Target, a hemerythrin-like domain-containing protein from unclassified Elusimicrobiota: MKIVDDLLEQHAGLRRGLAGLESLLGPKSDAGWDDCSNCDMAQFQASLRDFLGKLKTHETYEDRVLADAVKSLPDGQEEFRRGMEKSHETLDNLMKLLNAASVIDHGRHVYSVRHIAGRVHDELEAHLAYEEKTLFPLLGGKSRAACE

Starting antibody Fv, each chain numbered sequentially: VH: DVQLQESGPSLVKPSQTLSLTCSVTGDSYFPNSVSWIRKFPGNRLEYMGYVSFSGRTLYNPSLKSRISITRDTSKNQYYLDLNSVTTEDTATYYCANHENEYWGQGTLVTVSA VL: DIVLTQSPATLSVTPGNSVSLSCRASQSVVIELHWYQQKSHESPRLLIKADTQLLSGIPSRFSGSGSGTDFTLSINSVETEDFGMYFCQQDMAPPETFGGGTKLEIK

Co-folded model of the target and the binder:
Amino acid sequence: MKIVDDLLEQHAGLRRGLAGLESLLGPKSDAGWDDCSNCDMAQFQASLRDFLGKLKTHETYEDRVLADAVKSLPDGQEEFRRGMEKSHETLDNLMKLLNAASVIDHGRHVYSVRHIAGRVHDELEAHLAYEEKTLFPLLGGKSRAACE
Amino acid sequence: DVQLQESGPSLVKPSQTLSLTCSVTGDSYFPNSVSWIRKFPGNRLEYMGYVSFSGRTLYNPSLKSRISITRDTSKNQYYLDLNSVTTEDTATYYCANHENEYWGQGTLVTVSA
Amino acid sequence: DIVLTQSPATLSVTPGNSVSLSCRASQSVVIELHWYQQKSHESPRLLIKADTQLLSGIPSRFSGSGSGTDFTLSINSVETEDFGMYFCQQDMAPPETFGGGTKLEIK
Repeated sequence: MKIVDDLLEQHAGLRRGLAGLESLLGPKSDAGWDDCSNCDMAQFQASLRDFLGKLKTHETYEDRVLADAVKSLPDGQEEFRRGMEKSHETLDNLMKLLNAASVIDHGRHVYSVRHIAGRVHDELEAHLAYEEKTLFPLLGGKSRAACE
Repeated sequence: DVQLQESGPSLVKPSQTLSLTCSVTGDSYFPNSVSWIRKFPGNRLEYMGYVSFSGRTLYNPSLKSRISITRDTSKNQYYLDLNSVTTEDTATYYCANHENEYWGQGTLVTVSA
Repeated sequence: DIVLTQSPATLSVTPGNSVSLSCRASQSVVIELHWYQQKSHESPRLLIKADTQLLSGIPSRFSGSGSGTDFTLSINSVETEDFGMYFCQQDMAPPETFGGGTKLEIK
């Protein structure tokens, strides 16, 4: 079983999980003050716990299997390592905030939950897309370079 | 490290559109998101909005009908358009990167007849 | 909008002394409170994010504390390079908002 295939499957799962969380918040509003008469915050909190578990499992697996790929980055590993660490830290903090907001915003006022979920979305997608386009090819690139 | 630089006119007439460019240079290991922030006379800061890596935008509701933030990823440039300006839009305009860690030097825009 | 109220508006200090700057939010921002420094004729510089996370390259004499609605930026043993404006900012709920600032000046 290929490591990249495992990571891509985990990425697809995280994208689906986040889309599921966002769908529980109903339609987005530019004002951010929506009453959400259809929002089930208990279901949201349960789904959030499941998503947190998947995210942590993924980050742990990823840290273990991508260590060598980071060493292969063209500008040296230190700036990329700091960027990856900063992204994981940012994402972890946003997930803590999202959990806290879901407890505080219980009921119809979900504007903080929507805002933090949007920040999670942007950070997660930037992180996943970077890995898929920059790091994962390096795992395959090592194999290609060995053949040359 | 990322470097940001604002450019555009320093004087705009009322009712016109204020257009600014943020040019981003330097090493970037992650796709950029860019925010626009302005500082009014008297030291008041206002977050105007941003455009994310994926093209999502977030605008301050006080500006929603007048603001547009766009990008050209091939040039690594990000654009602010603010329509129908008044003298109350006179401010120093900044662009900043992801999480507002790096800021441009700012450009003063005066709105005056 | 979440209003951030900074106090005092101006703080005069002799270098070597320690100071505390206050930021109060009109509603809870949990820990999503950030601190910026802006020196004369410079752009704002992020010092601390998420209440307590000191950015790389920021001197350890800076620290943040608090949660919910009351936050403090502390500077132990102020140096001459520390004088300028300090702003807090929240990103818990839209729109993001800034405080009115505290001017730190030499006594």

The site was a mostly helical face of the target, with acidic residues (Glu79, Asp122, Glu123), basic ones (Lys86, Arg119) and hydrophobic patches around Leu97 and Tyr130. All structures and binding changes here were computed, and none was confirmed by measurement.

The first mutant was heavy S52P/R56M. In CDR-H2, Ser52 lay against target Asp122, and Arg56 formed a salt bridge with it while sitting near Lys28. Predicted binding dropped sharply. Pro52 still touched Asp122, but Met56 found no lasting partner. Losing the bridge probably hurt, though proline may also have strained the loop.

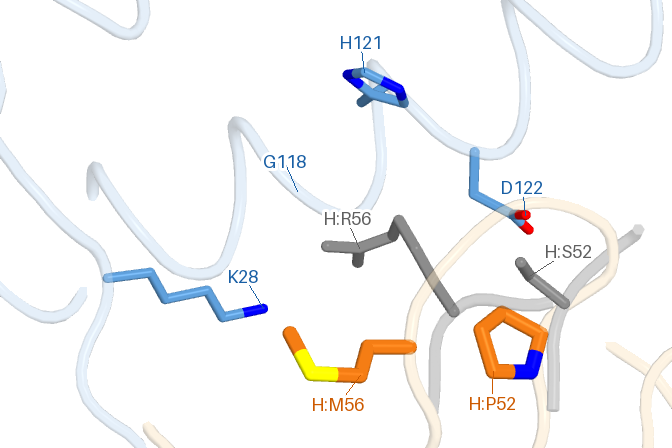
Heavy S52P/R56M beside target Lys28, His121 and Asp122, with old side chains gray, new ones orange and target residues blue. The close-ups each come from a single predicted structure, whose polar contacts are dashed; a bond that most other predictions lack is treated as absent in the text.

Heavy F53I/E99L changed Phe53, which rested on target Glu125, Ala126 and Ala129, and CDR-H3 Glu99, which sat near the like-charged Glu123. The prediction was a large loss. The mutant could not be placed reliably on the target, so no contacts explained the result.

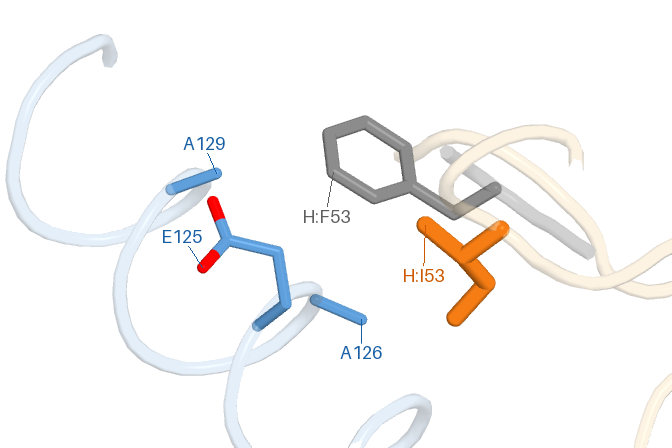
Heavy F53I, laid onto the earlier design's pose, with target Glu125, Ala126 and Ala129.

Heavy F53L with light Q53H altered the same ring and a CDR-L2 glutamine that grazed target Asn93. Modelled affinity was greatly reduced. Light His53 hydrogen-bonded to Glu89, but heavy Leu53 reached only Ala126, and light Gln27 and Val30 lost contacts. Leucine seemed to cover the small alanines less well than a flat ring.

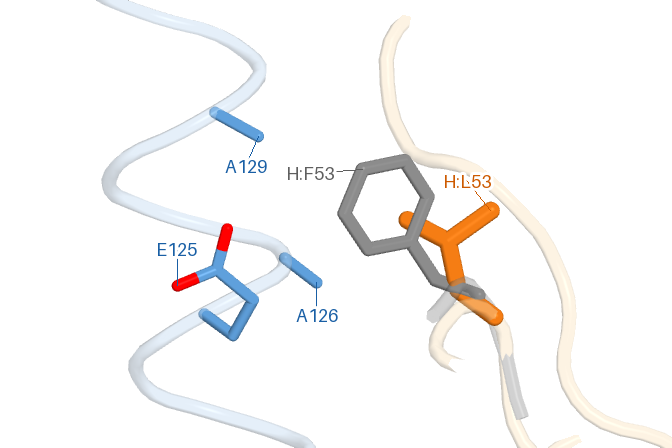
Heavy F53L with target Glu125, Ala126 and Ala129.

Heavy F53Y came with light E32R, in CDR-L1, where Glu32 lay on target Leu97 and formed a salt bridge with Arg119. The pair made predicted binding much weaker. No dependable pose emerged, but setting arginine opposite Arg119 would plausibly turn attraction into repulsion.

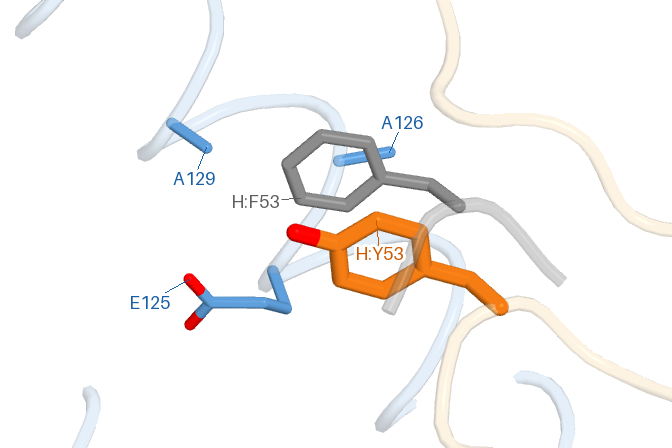
Heavy F53Y with target Glu125, Ala126 and Ala129.

Heavy F53W/E99D again changed the ring on target Ala126 and the acid near Glu123. The modelled association deteriorated badly. Trp53 kept all the ring's partners, Asp99 only brushed Lys86, and light Val30 and Asp91 lost packing on Leu97 and Arg119. The bulkier ring may have disturbed the fit, but the contacts gave no clear cause.

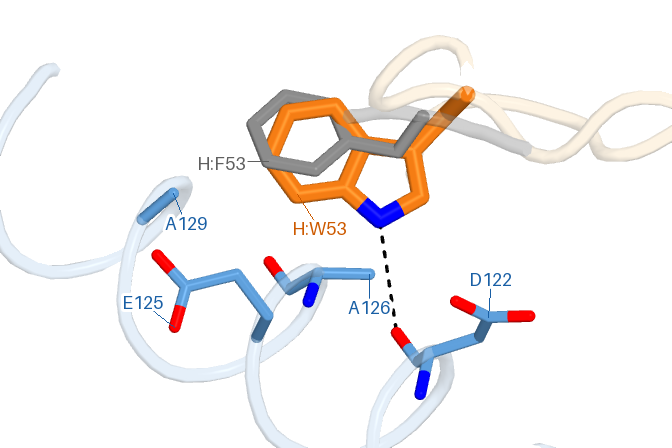
Heavy F53W with target Asp122, Glu125, Ala126 and Ala129.

Heavy E99Q with light E32D changed the glutamates facing target Glu123 and Arg119, respectively. The calculation placed this mutant above the starting design. Gln99 lightly touched Thr90 and Glu123, Asp32 kept both Leu97 and the bridge to Arg119, and light Gln53 gained contacts with Glu89 and Asn93. Relieving repulsion while staying polar at heavy 99 was a likely benefit, though neither change was tested alone. Both were carried forward.

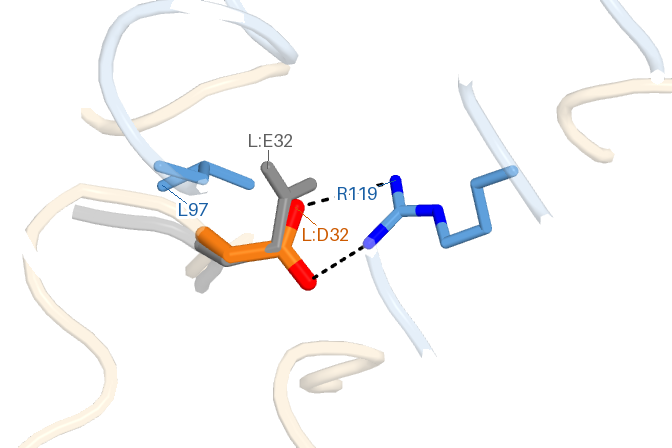
Light E32D with target Leu97 and Arg119.

Heavy S33R with light M92V replaced a CDR-H1 serine that had no regular partner and a CDR-L3 methionine spanning target Leu97, Ala101 and Ile116. Predicted binding held about level with the best design so far. The pose shifted, Val92 touched only Ile116, and Arg33 approached the like-charged Arg119. A new hydrogen bond from heavy Gln99 to Arg119 may have offset these costs.

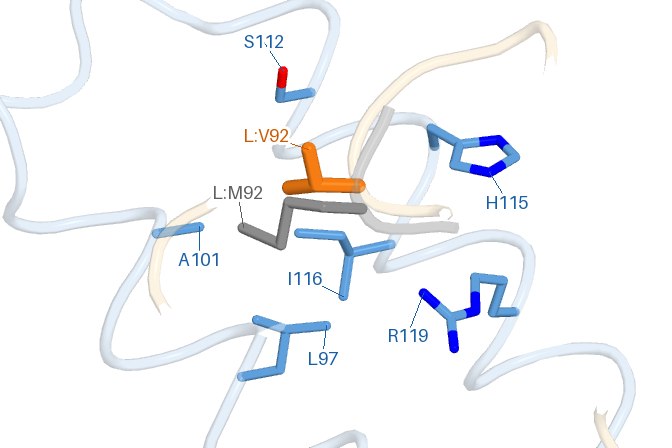
Light M92V with target Leu97, Ala101, Ile116 and Arg119.

Heavy Y29M/F53Y changed CDR-H1 Tyr29, which lay on target Phe80, Gly83, Met84 and Tyr130, and the ring over Ala126 and Ala129. The computed verdict was essentially no change. Met29 covered much the same patch, trading Met84 for Glu79, and Tyr53 kept phenylalanine's contacts. Tyrosine thus appeared tolerable, which pointed to light E32R as the main problem in the earlier pairing.

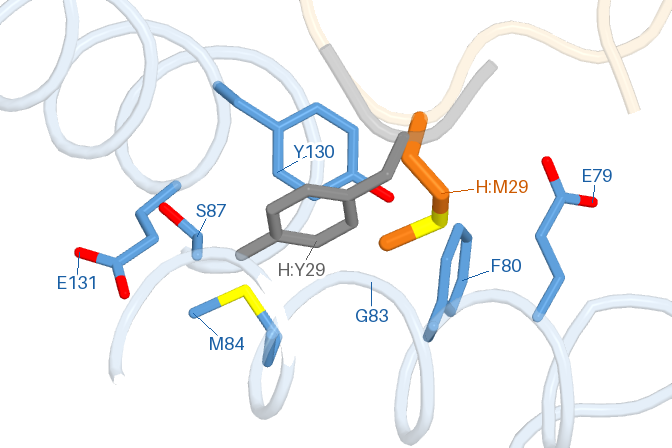
Heavy Y29M with target Glu79, Phe80, Gly83, Met84 and Tyr130.

Heavy D27M with light A50T changed CDR-H1 Asp27, by then without a steady contact, and CDR-L2 Ala50, which skimmed target Asn93. Predicted affinity was roughly unchanged. Met27 grazed Glu79 and Thr50 grazed Asn93, so both probably sat too far out to matter much.

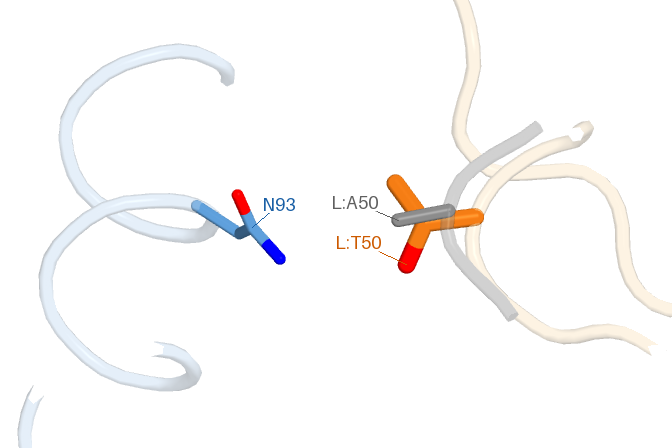
Light A50T with target Asn93.

Heavy D27E with light D32S/P94K changed the unpaired Asp27, the acid bridging to target Arg119, and a CDR-L3 proline resting on Tyr111 and His115. Together they made modelled binding weaker. Glu27 came near the like-charged Glu79, Ser32 kept Leu97 but lost the bridge, and Lys94 exchanged Tyr111 for Trp33. Poorer charge matching was the likely cause.

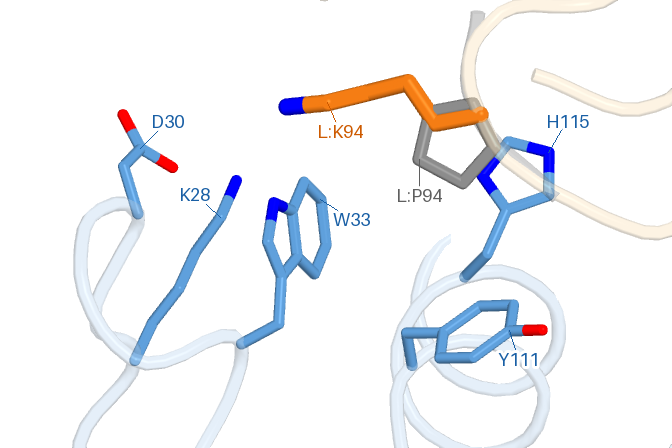
Light P94K with target Trp33, Tyr111 and His115.

Heavy D27N/R56S with light D32S changed Asp27 again, along with the residues bridging to target Asp122 and Arg119. The predicted association fell steeply. Asn27 brushed Glu79, Ser56 had no steady partner, and Ser32 held Arg119 by a hydrogen bond instead. Giving up both salt bridges probably accounted for much of the loss.

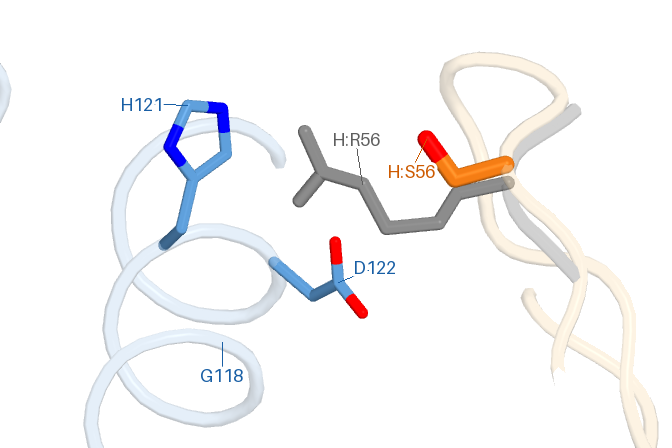
Heavy R56S with target Gly118, His121 and Asp122.

Heavy S52Y with light D91E changed a serine just touching target Asp122 and a CDR-L3 aspartate that gripped His115 and Arg119 through backbone and side chain. The calculation put this mutant below the best design so far. Tyr52 lay against Asp122. Glu91 kept the backbone bonds and the bridge to Arg119, but lost its packing and side-chain hydrogen bond with His115. The longer acid may have fitted poorly, though tyrosine's bulk could also have contributed.

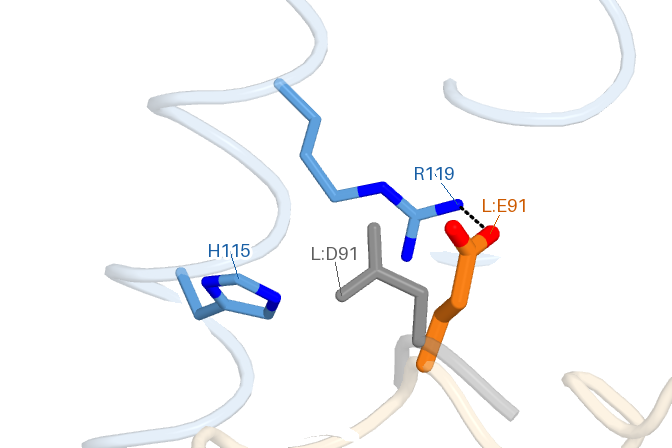
Light D91E with target His115 and Arg119.

Heavy S33R with light V30L/P94F changed the unpaired Ser33, a CDR-L1 valine on target Leu97 and Ala100, and the proline on Tyr111 and His115. Predicted binding rose. Leu30 reached Ala101 and Ile104 as well, Phe94 lay on His115 with a backbone hydrogen bond to Tyr111, and Arg33 only grazed Arg119 and Asp122. Heavy Phe30 also gained Gly83, Met84 and Glu131, while losing Ala126. Fuller hydrophobic packing was a plausible reason, but no change could be credited alone. All three were carried forward.

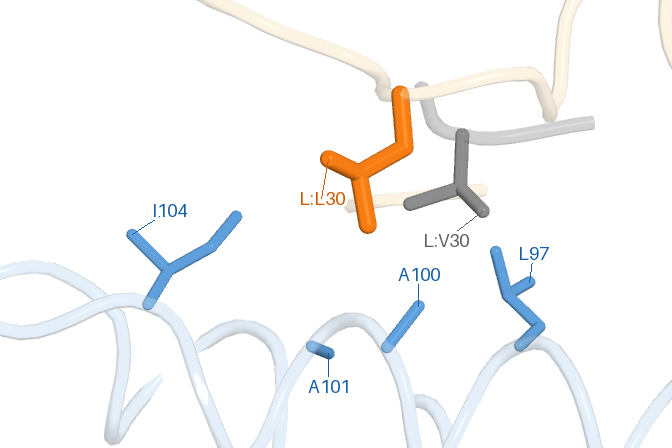
Light V30L with target Leu97, Ala100, Ala101 and Ile104.

Heavy Y102L with light D32Q changed a CDR-H3 tyrosine that skimmed target Lys86 and the aspartate paired with Arg119. The prediction was a large loss against the best design so far. Leu102 made no lasting contact, Gln32 kept only Leu97, and heavy Tyr50 lost its hydrogen bond to Asp122. The missing salt bridge was the likeliest cause, in line with the other mutants lacking an acid there.

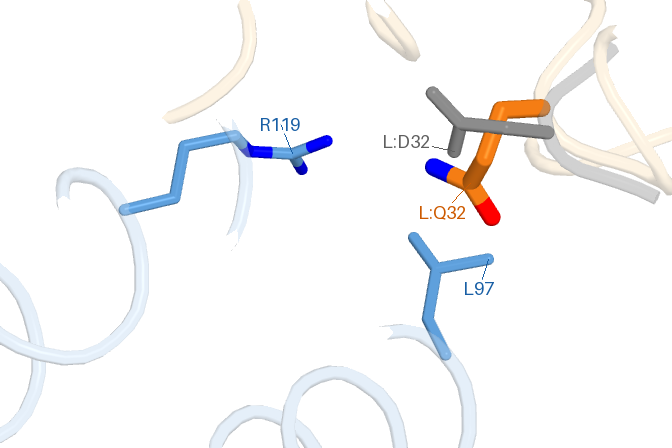
Light D32Q with target Leu97 and Arg119.

The best design overall carried heavy S33R/E99Q and light V30L/E32D/P94F. It had a confidently modelled interface and was predicted to bind far better than the start.

Its sequence: VH: DVQLQESGPSLVKPSQTLSLTCSVTGDSYFPNRVSWIRKFPGNRLEYMGYVSFSGRTLYNPSLKSRISITRDTSKNQYYLDLNSVTTEDTATYYCANHQNEYWGQGTLVTVSA VL: DIVLTQSPATLSVTPGNSVSLSCRASQSVLIDLHWYQQKSHESPRLLIKADTQLLSGIPSRFSGSGSGTDFTLSINSVETEDFGMYFCQQDMAFPETFGGGTKLEIK

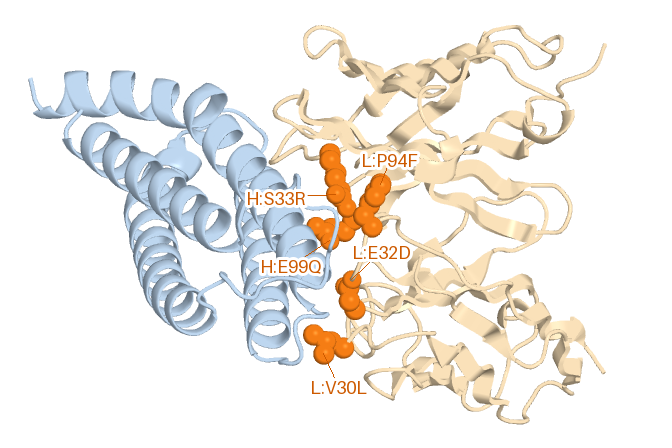
The whole final complex, with the target pale blue, the binder pale orange and side chains differing from the start as orange spheres.

The predictions favored matched charges: aspartates at light 32 and 91 for target Arg119, and heavy Arg56, backed by a hydrogen bond from Tyr50, for Asp122. Heavy Glu101 paired with Lys86 but was never varied. At heavy 99, near Glu123 and Arg119, they favored neutral, polar glutamine.

They also favored broad hydrophobic cover: phenylalanine or tyrosine at heavy 53 over Ala126 and Ala129, tyrosine or methionine at heavy 29 beside Phe30 on the Tyr130 patch, leucine at light 30 on Leu97 through Ile104, and phenylalanine at light 94 against His115. Light 92 accepted methionine or valine against Ile116.

Since changes always came in groups, the cautions were inferences. The predictions argued against removing the acid at light 32, lengthening the one at light 91, replacing heavy Arg56, or putting an aliphatic side chain or tryptophan at heavy 53.